User: The target is a DNA methyltransferase, and the binder is an antibody Fv.

Target sequence: MQSFTERVVAIIQQIPPGHVMTYGQVAAEAGNPRGARQVVRVLHSMSKKYDLPWHRIINAQGGISTPENAEEKGNAQRQRLTSEGVQFDDKGRIPLEIYRWHPPL

Starting antibody: VH: EVQLVQSGAEVKKPGSSVKVSCKASGYTDSPYLMHWVRQAPGQGLEWIGEIDSYREITKYNQKFKDRATLTVDKSTSTAYMELSSLRSEDTAVYYCAREDTDSVDSYEEVWGQGTLVTVSS VL: DIQMTQSPSSVSASVGDRVTITCKASQSVGDDVAWYQQKPGKSPKLLIYKGNNLQSGVPSRFSDSGSGTDFTLTISSLQPEDFATYFCQQSSELPVTFGGGTKVEIK

Where is the site?

Advisor: It spans target Y23, G24, Q25, A28, E29, A36, R37 and V40 in helices, and T22, G31, P33, R34, A60, R100 and H102 in loops. Numbering runs sequentially along each chain, without an antibody scheme. Every structure and effect here comes from prediction, not measurement. Each design modifies the parent sequence, meaning the best so far.

User: Claim: heavy-chain P31N+E50Y+D102N and the parent sequence bind about equally. True or false?

Advisor: False; predicted binding is far worse. In the parent sequence, heavy-chain P31 rests on target G24 and Q25, E50 forms a salt bridge with target R34, and D102 hydrogen-bonds to target T22 and the nearby backbone. Removing both acids plausibly weakens these polar links, though the variant has no reliable placement.

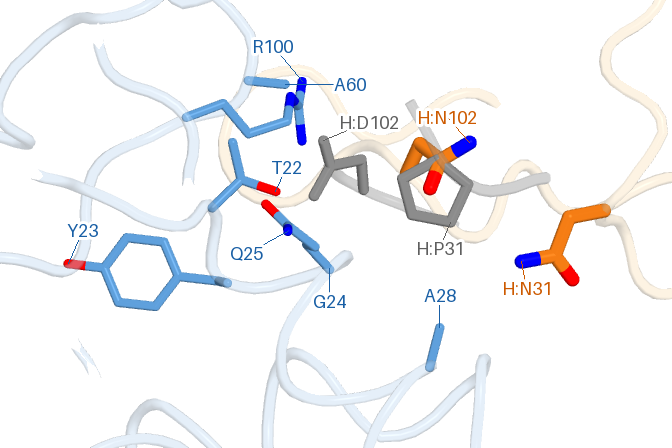
Heavy-chain D102N+P31N, with old side chains gray, new ones orange, and target residues including T22, G24 and Q25 blue. Throughout, dashed lines are the polar contacts of just the one model drawn; only those that persist from model to model count as bonds in the text.

User: Is heavy-chain R55K+E99T likely to make the antibody stickier?

Advisor: No, it is predicted to be much less sticky, and its pose is uncertain. Heavy-chain R55 only grazes the target, and lysine keeps its charge. The likelier cost is losing the salt bridge from heavy-chain E99 to target R34.

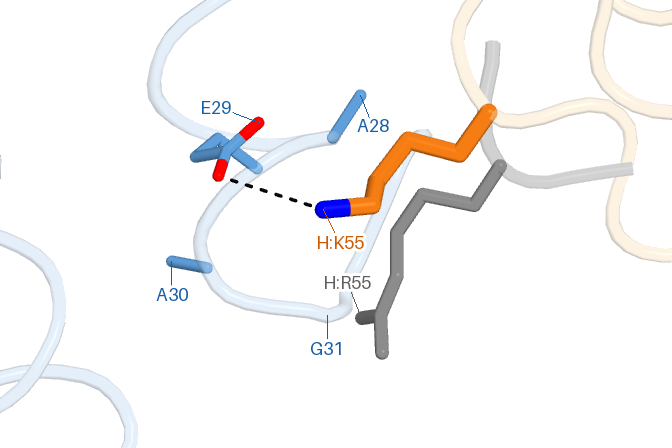
Heavy-chain R55K beside target A28, E29, A30 and G31.

User: Is it true that heavy-chain R55H+D105N would leave binding unaffected?

Advisor: No, predicted binding drops sharply, with no dependable pose. Heavy-chain R55 only skims target A28 through G31, and heavy-chain D105 hardly reaches target R37. Such light contacts do not explain the loss.

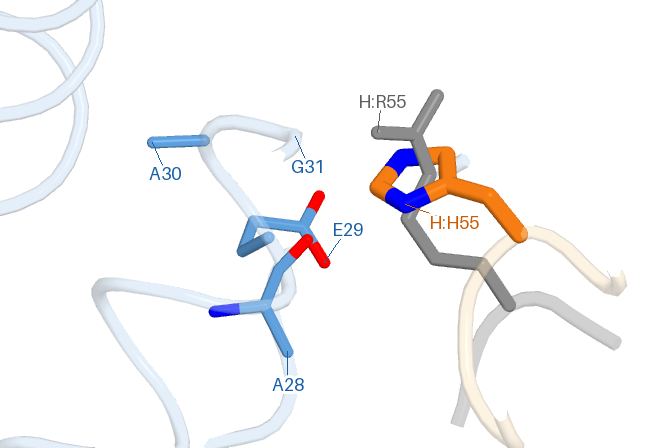
Heavy-chain R55H with target A28 through G31.

User: Does heavy-chain V104P + light-chain Q55A weaken or strengthen binding?

Advisor: It strengthens predicted binding, and both changes enter the parent sequence. Like valine, proline nestles against target Y23, A36 and V40. It trades a backbone hydrogen bond to target R37 for packing there, while heavy-chain R55 gains a hydrogen bond to the backbone of target A28. Proline may stiffen CDR-H3 in a suitable shape. Light-chain position 55 makes no lasting contact either way, but could contribute indirectly.

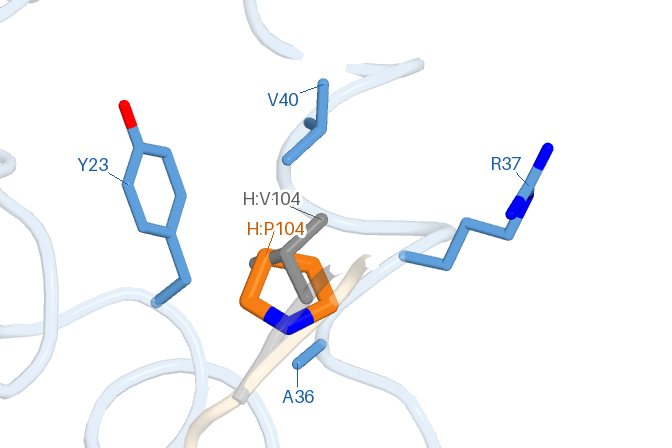
Heavy-chain V104P among target Y23, A36, R37 and V40.

User: True or false: compared with the parent sequence, heavy-chain R55L+D102W changes binding very little.

Advisor: False; modelled binding deteriorates greatly, and the placement becomes unreliable. Leucine cannot make the arginine side chain's hydrogen bond to target A28. Tryptophan is probably a poor substitute for the small aspartate that bonds to target T22 and the G24 backbone.

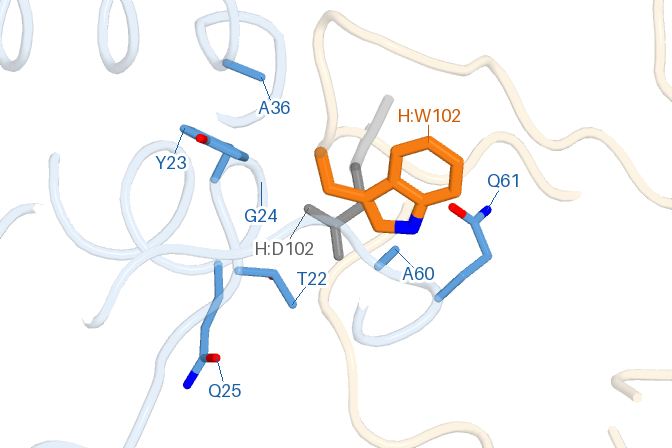
Heavy-chain D102W near target T22, G24 and A60.

User: Claim: heavy-chain D52Y+Y54E+P104W binds about as well as the parent sequence. True or false?

Advisor: False; it is predicted to bind far worse, without a settled pose. Heavy-chain D52 lies against target P33 and heavy-chain P104 against target Y23, A36, R37 and V40, where large rings might crowd. Heavy-chain Y54E also replaces a ring touching target E29 with a like charge. Any of these could be responsible.

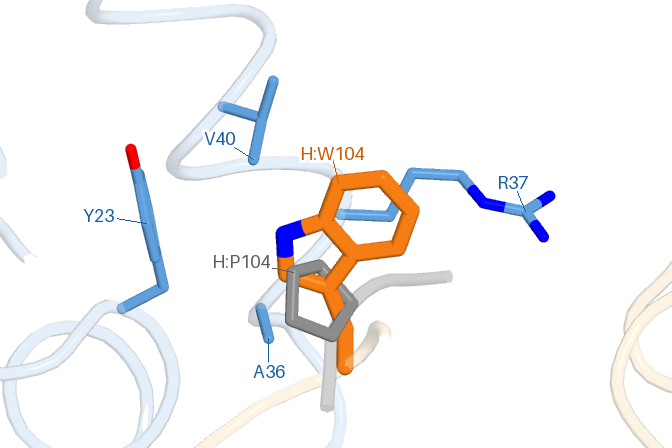
Heavy-chain P104W with target Y23, A36, R37 and V40.

User: Is heavy-chain Y54K+T101L likely to make the antibody stickier?

Advisor: No, far less sticky by prediction, with uncertain geometry. Heavy-chain Y54 lies across target Q25, A28 and E29 and hydrogen-bonds to target Q25 and H102. Flexible lysine may not replace that flat surface, and leucine may fit target P33 less well than heavy-chain T101 does.

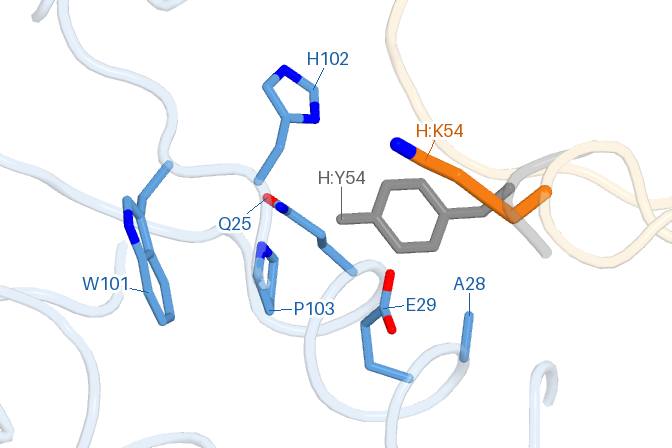
Heavy-chain Y54K near target Q25, A28, E29 and H102.

User: Is it true that heavy-chain E50R+D105S would leave binding unaffected?

Advisor: No, computed binding falls steeply. The salt bridge to target R34 gives way to a positive charge beside that arginine, suggesting repulsion. Heavy-chain position 105 still only brushes target R37, while heavy-chain P104 loses its packing there.

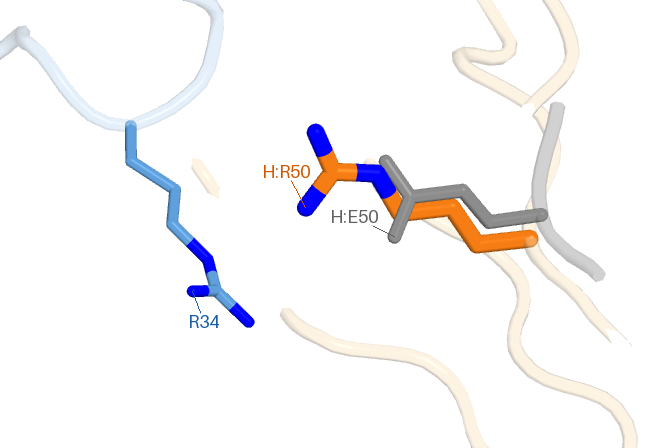
Heavy-chain E50R beside target R34.

User: Does heavy-chain E50G+D52A+E99R weaken or strengthen binding?

Advisor: It greatly weakens predicted binding, leaving no trustworthy pose. Both glutamates that pair with target R34 disappear, one becoming positive, and the side chain against target P33 shrinks. Lost charge complementarity is a plausible cause.

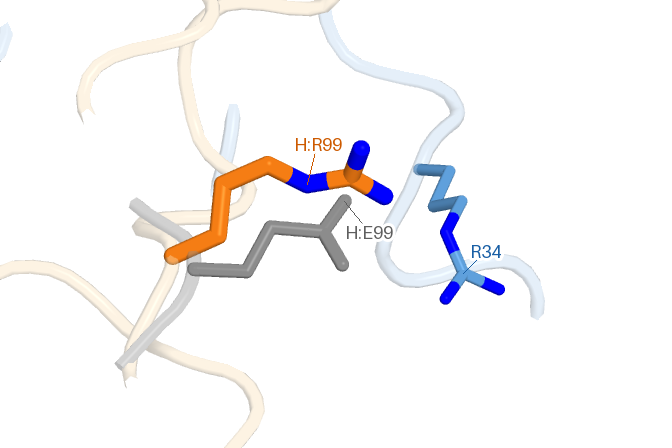
Heavy-chain E99R near target R34, overlaid on the parent sequence's pose.

User: True or false: heavy-chain T101M+D102M+D105W changes binding very little.

Advisor: False; predicted binding deteriorates badly, and the arrangement is unresolved. These CDR-H3 side chains all grow, next to target P33, G24 and R37 respectively. Crowding is possible, and methionine is unlikely to reproduce the hydrogen bonds of heavy-chain D102.

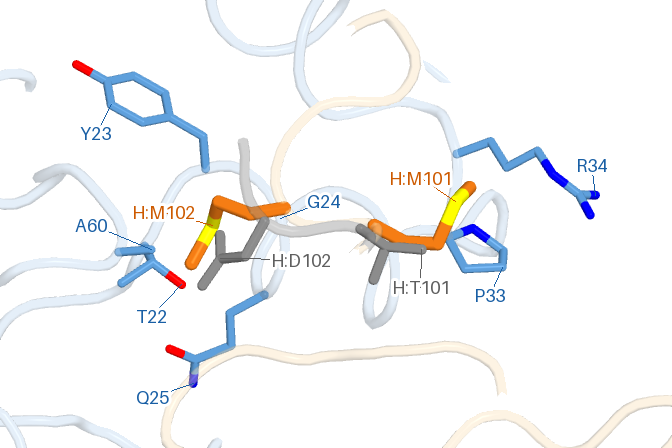
Heavy-chain D102M+T101M near target T22, G24 and P33, superimposed on the parent sequence's pose.

User: Claim: heavy-chain H35Q+Y54H and the parent sequence bind about equally. True or false?

Advisor: False; modelled binding is far worse. The new histidine touches target A28 and hydrogen-bonds to target E29, but loses tyrosine's links to target Q25 and H102. Heavy-chain R55 also leaves target A28. The smaller ring may lack reach, although heavy-chain position 35, only grazing target R34 before and after, could matter too.

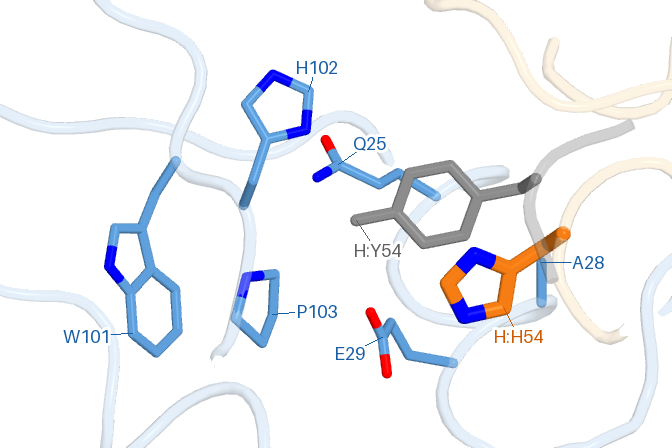
Heavy-chain Y54H with target Q25, A28, E29 and H102.

User: Is heavy-chain S30E+H35Q+Y54L likely to make the antibody stickier?

Advisor: No, it is expected to be much less sticky, and cannot be placed with confidence. Heavy-chain S30 and H35 have only marginal contacts in the parent sequence. Leucine lacks the ring and hydroxyl that tyrosine presents to target Q25, a plausible cost, but heavy-chain H35Q again clouds the interpretation.

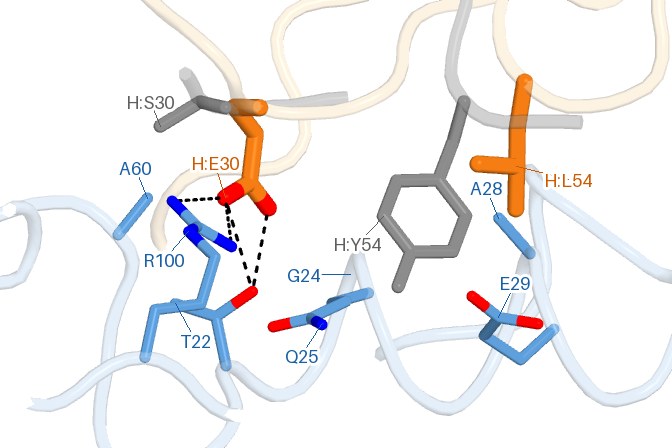
Heavy-chain Y54L+S30E near target Q25, E29, A60 and R100.

User: Is it true that heavy-chain D29T+E50R+R55A would leave binding unaffected?

Advisor: No, predicted binding drops heavily, with no clear pose. The changes remove the side chains forming salt bridges with target R100 and R34, and the one bonding to target A28. Repulsion from target R34 may again contribute.

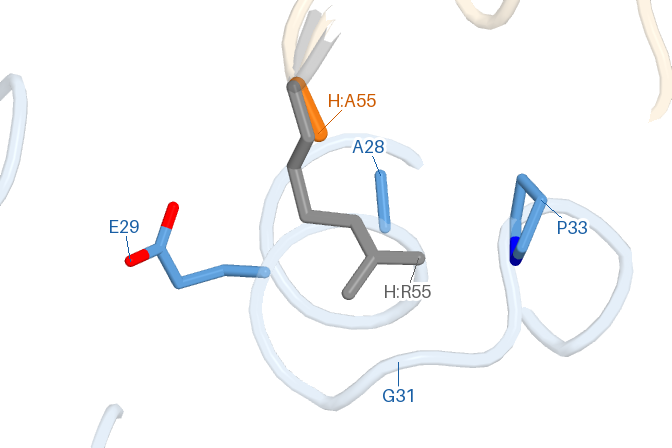
Heavy-chain R55A near target A28 and G31, laid onto the parent sequence's pose.

User: Does heavy-chain P31L + light-chain V29I weaken or strengthen binding?

Advisor: It strengthens computed binding, so both changes carry forward. Proline touches target G24 and Q25, whereas leucine leans on Q25; light-chain position 29 has no persistent contact in either form. Heavy-chain Y27 gains contact with target Q61. However, heavy-chain D29 loses its salt bridge to target R100, heavy-chain L33 its packing against target P33, and heavy-chain Y54 its hydrogen bond to target H102. These contacts do not readily explain the gain.

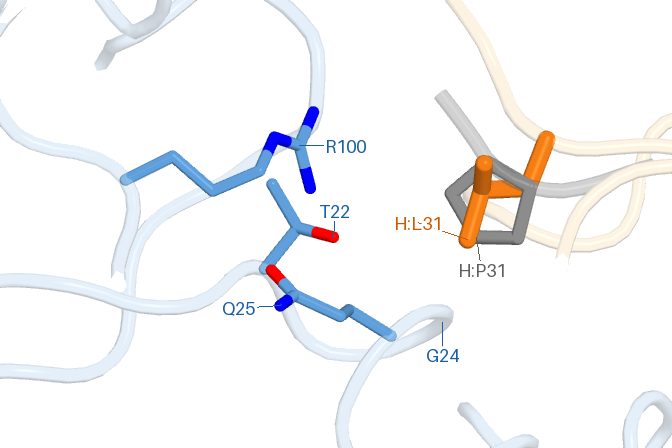
Heavy-chain P31L with target T22, G24, Q25 and R100.

User: True or false: compared with the parent sequence, heavy-chain S30L+D102V changes binding very little.

Advisor: False; predicted binding deteriorates severely, and the pose is doubtful. Heavy-chain S30 merely brushes target A60 and Q61. The likelier problem is valine, whose side chain cannot accept hydrogen bonds from target T22 and the G24 backbone as aspartate does.

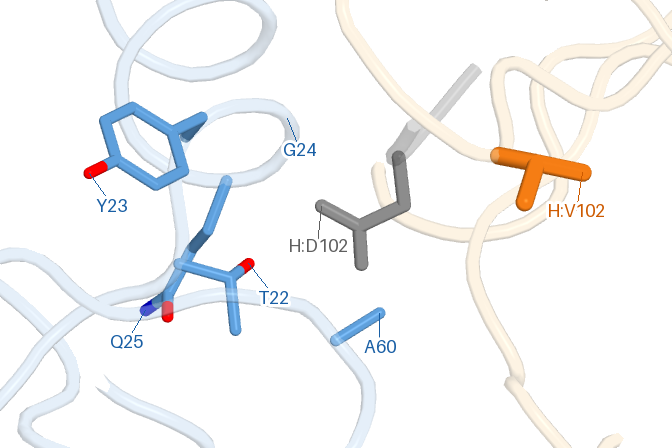
Heavy-chain D102V near target T22, G24 and A60, overlaid on the parent sequence's pose.

User: Claim: heavy-chain T28S+S53A + light-chain V96F binds about as well as the parent sequence. True or false?

Advisor: False; it is predicted to bind better and becomes the parent sequence. None of the replaced residues steadily touches the target, and of the new ones only phenylalanine reaches it, grazing target R34. Heavy-chain L33 and R55 gain packing against target P33 and G31 respectively, while heavy-chain Y27 leaves target Q61. The benefit may come from subtle loop repositioning, but no single change can be credited.

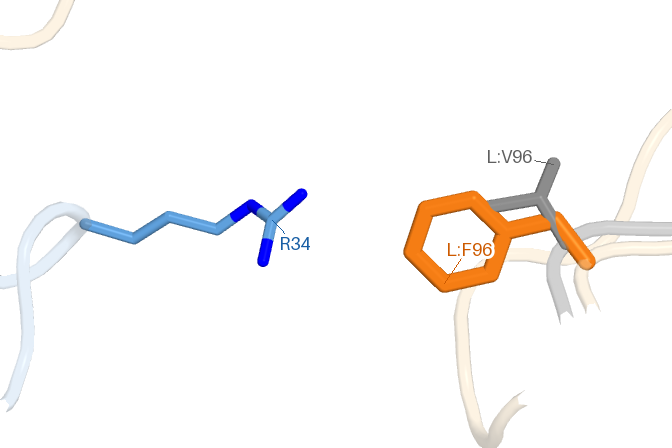
Light-chain V96F beside target R34.

User: Is heavy-chain E50Q+D102L likely to make the antibody stickier?

Advisor: No, it is predicted to be far less sticky, with no convincing placement. Glutamine keeps glutamate's shape but cannot form a salt bridge with target R34. Leucine offers only hydrocarbon where aspartate bonds to target T22 and G24. Either loss could account for the drop.

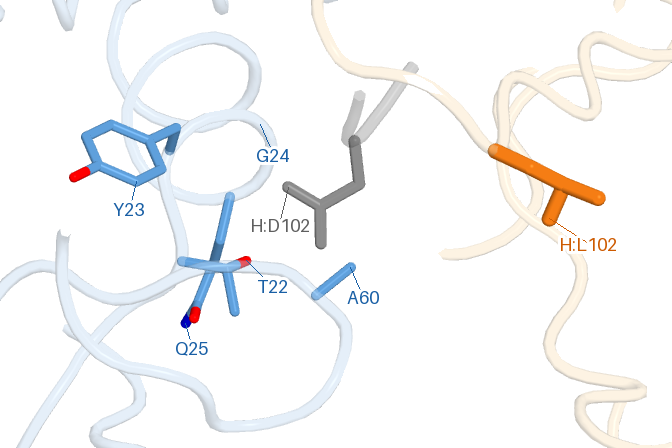
Heavy-chain D102L near target T22, G24 and A60, superimposed on the parent sequence's pose.

User: Is it true that heavy-chain D52E+Y54N would leave binding unaffected?

Advisor: No, modelled binding drops sharply, and the antibody shifts. Glutamate retains aspartate's contact with target P33, but asparagine keeps none of tyrosine's hold on target Q25, A28 and E29. Heavy-chain R55 also leaves target G31. Asparagine is probably too short to cover this helix face.

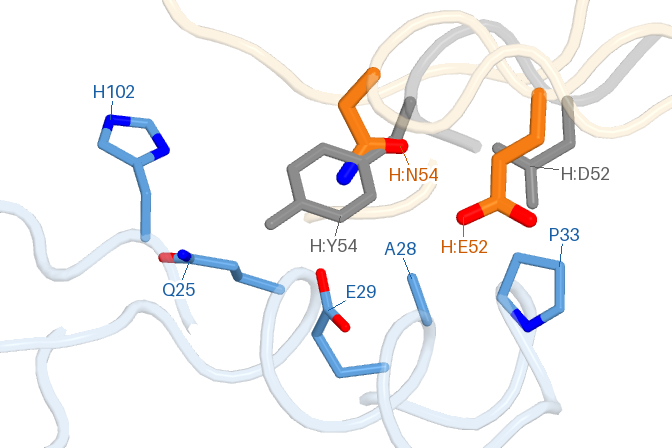
Heavy-chain Y54N+D52E with target Q25, A28, E29 and P33.

User: Which design is best overall, and what does this target want?

Advisor: The best carries heavy-chain T28S+P31L+S53A+V104P and light-chain V29I+Q55A+V96F. It is predicted to bind far better than the start, with a confidently modelled interface.

Its sequence: VH: EVQLVQSGAEVKKPGSSVKVSCKASGYSDSLYLMHWVRQAPGQGLEWIGEIDAYREITKYNQKFKDRATLTVDKSTSTAYMELSSLRSEDTAVYYCAREDTDSPDSYEEVWGQGTLVTVSS VL: DIQMTQSPSSVSASVGDRVTITCKASQSIGDDVAWYQQKPGKSPKLLIYKGNNLASGVPSRFSDSGSGTDFTLTISSLQPEDFATYFCQQSSELPFTFGGGTKVEIK

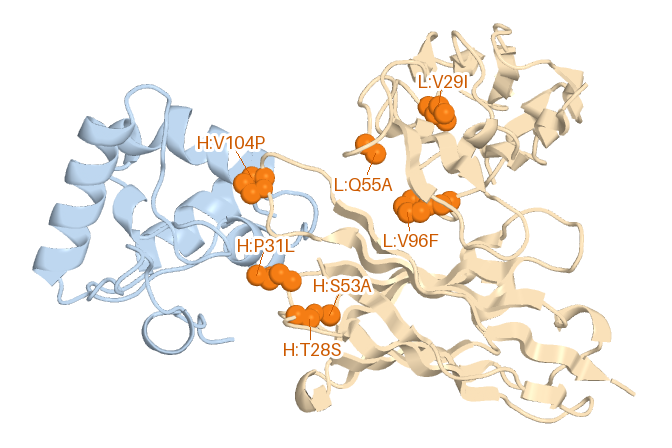
The final complex, with the target pale blue, the antibody pale orange, and side chains differing from the start as orange spheres.

The predictions favor an interface carried by the heavy chain. Acidic heavy-chain E50 and E99 pair with target R34, and small, polar heavy-chain D102 bonds to target T22 and the G24 backbone. Heavy-chain Y54 supplies a ring and hydroxyl for target Q25, A28 and E29.

Around these, they favor compact heavy-chain P104 against target Y23, A36 and V40, and nonpolar heavy-chain L31 against target G24 and Q25. Heavy-chain L33, D52 and T101 surround target P33, and heavy-chain R55 meets target G31.

They disfavor designs that neutralize or reverse the charges facing target R34, replace heavy-chain Y54, R55 or D102, or add bulk to CDR-H3. Because every design combines changes, each of these position-by-position preferences remains an inference.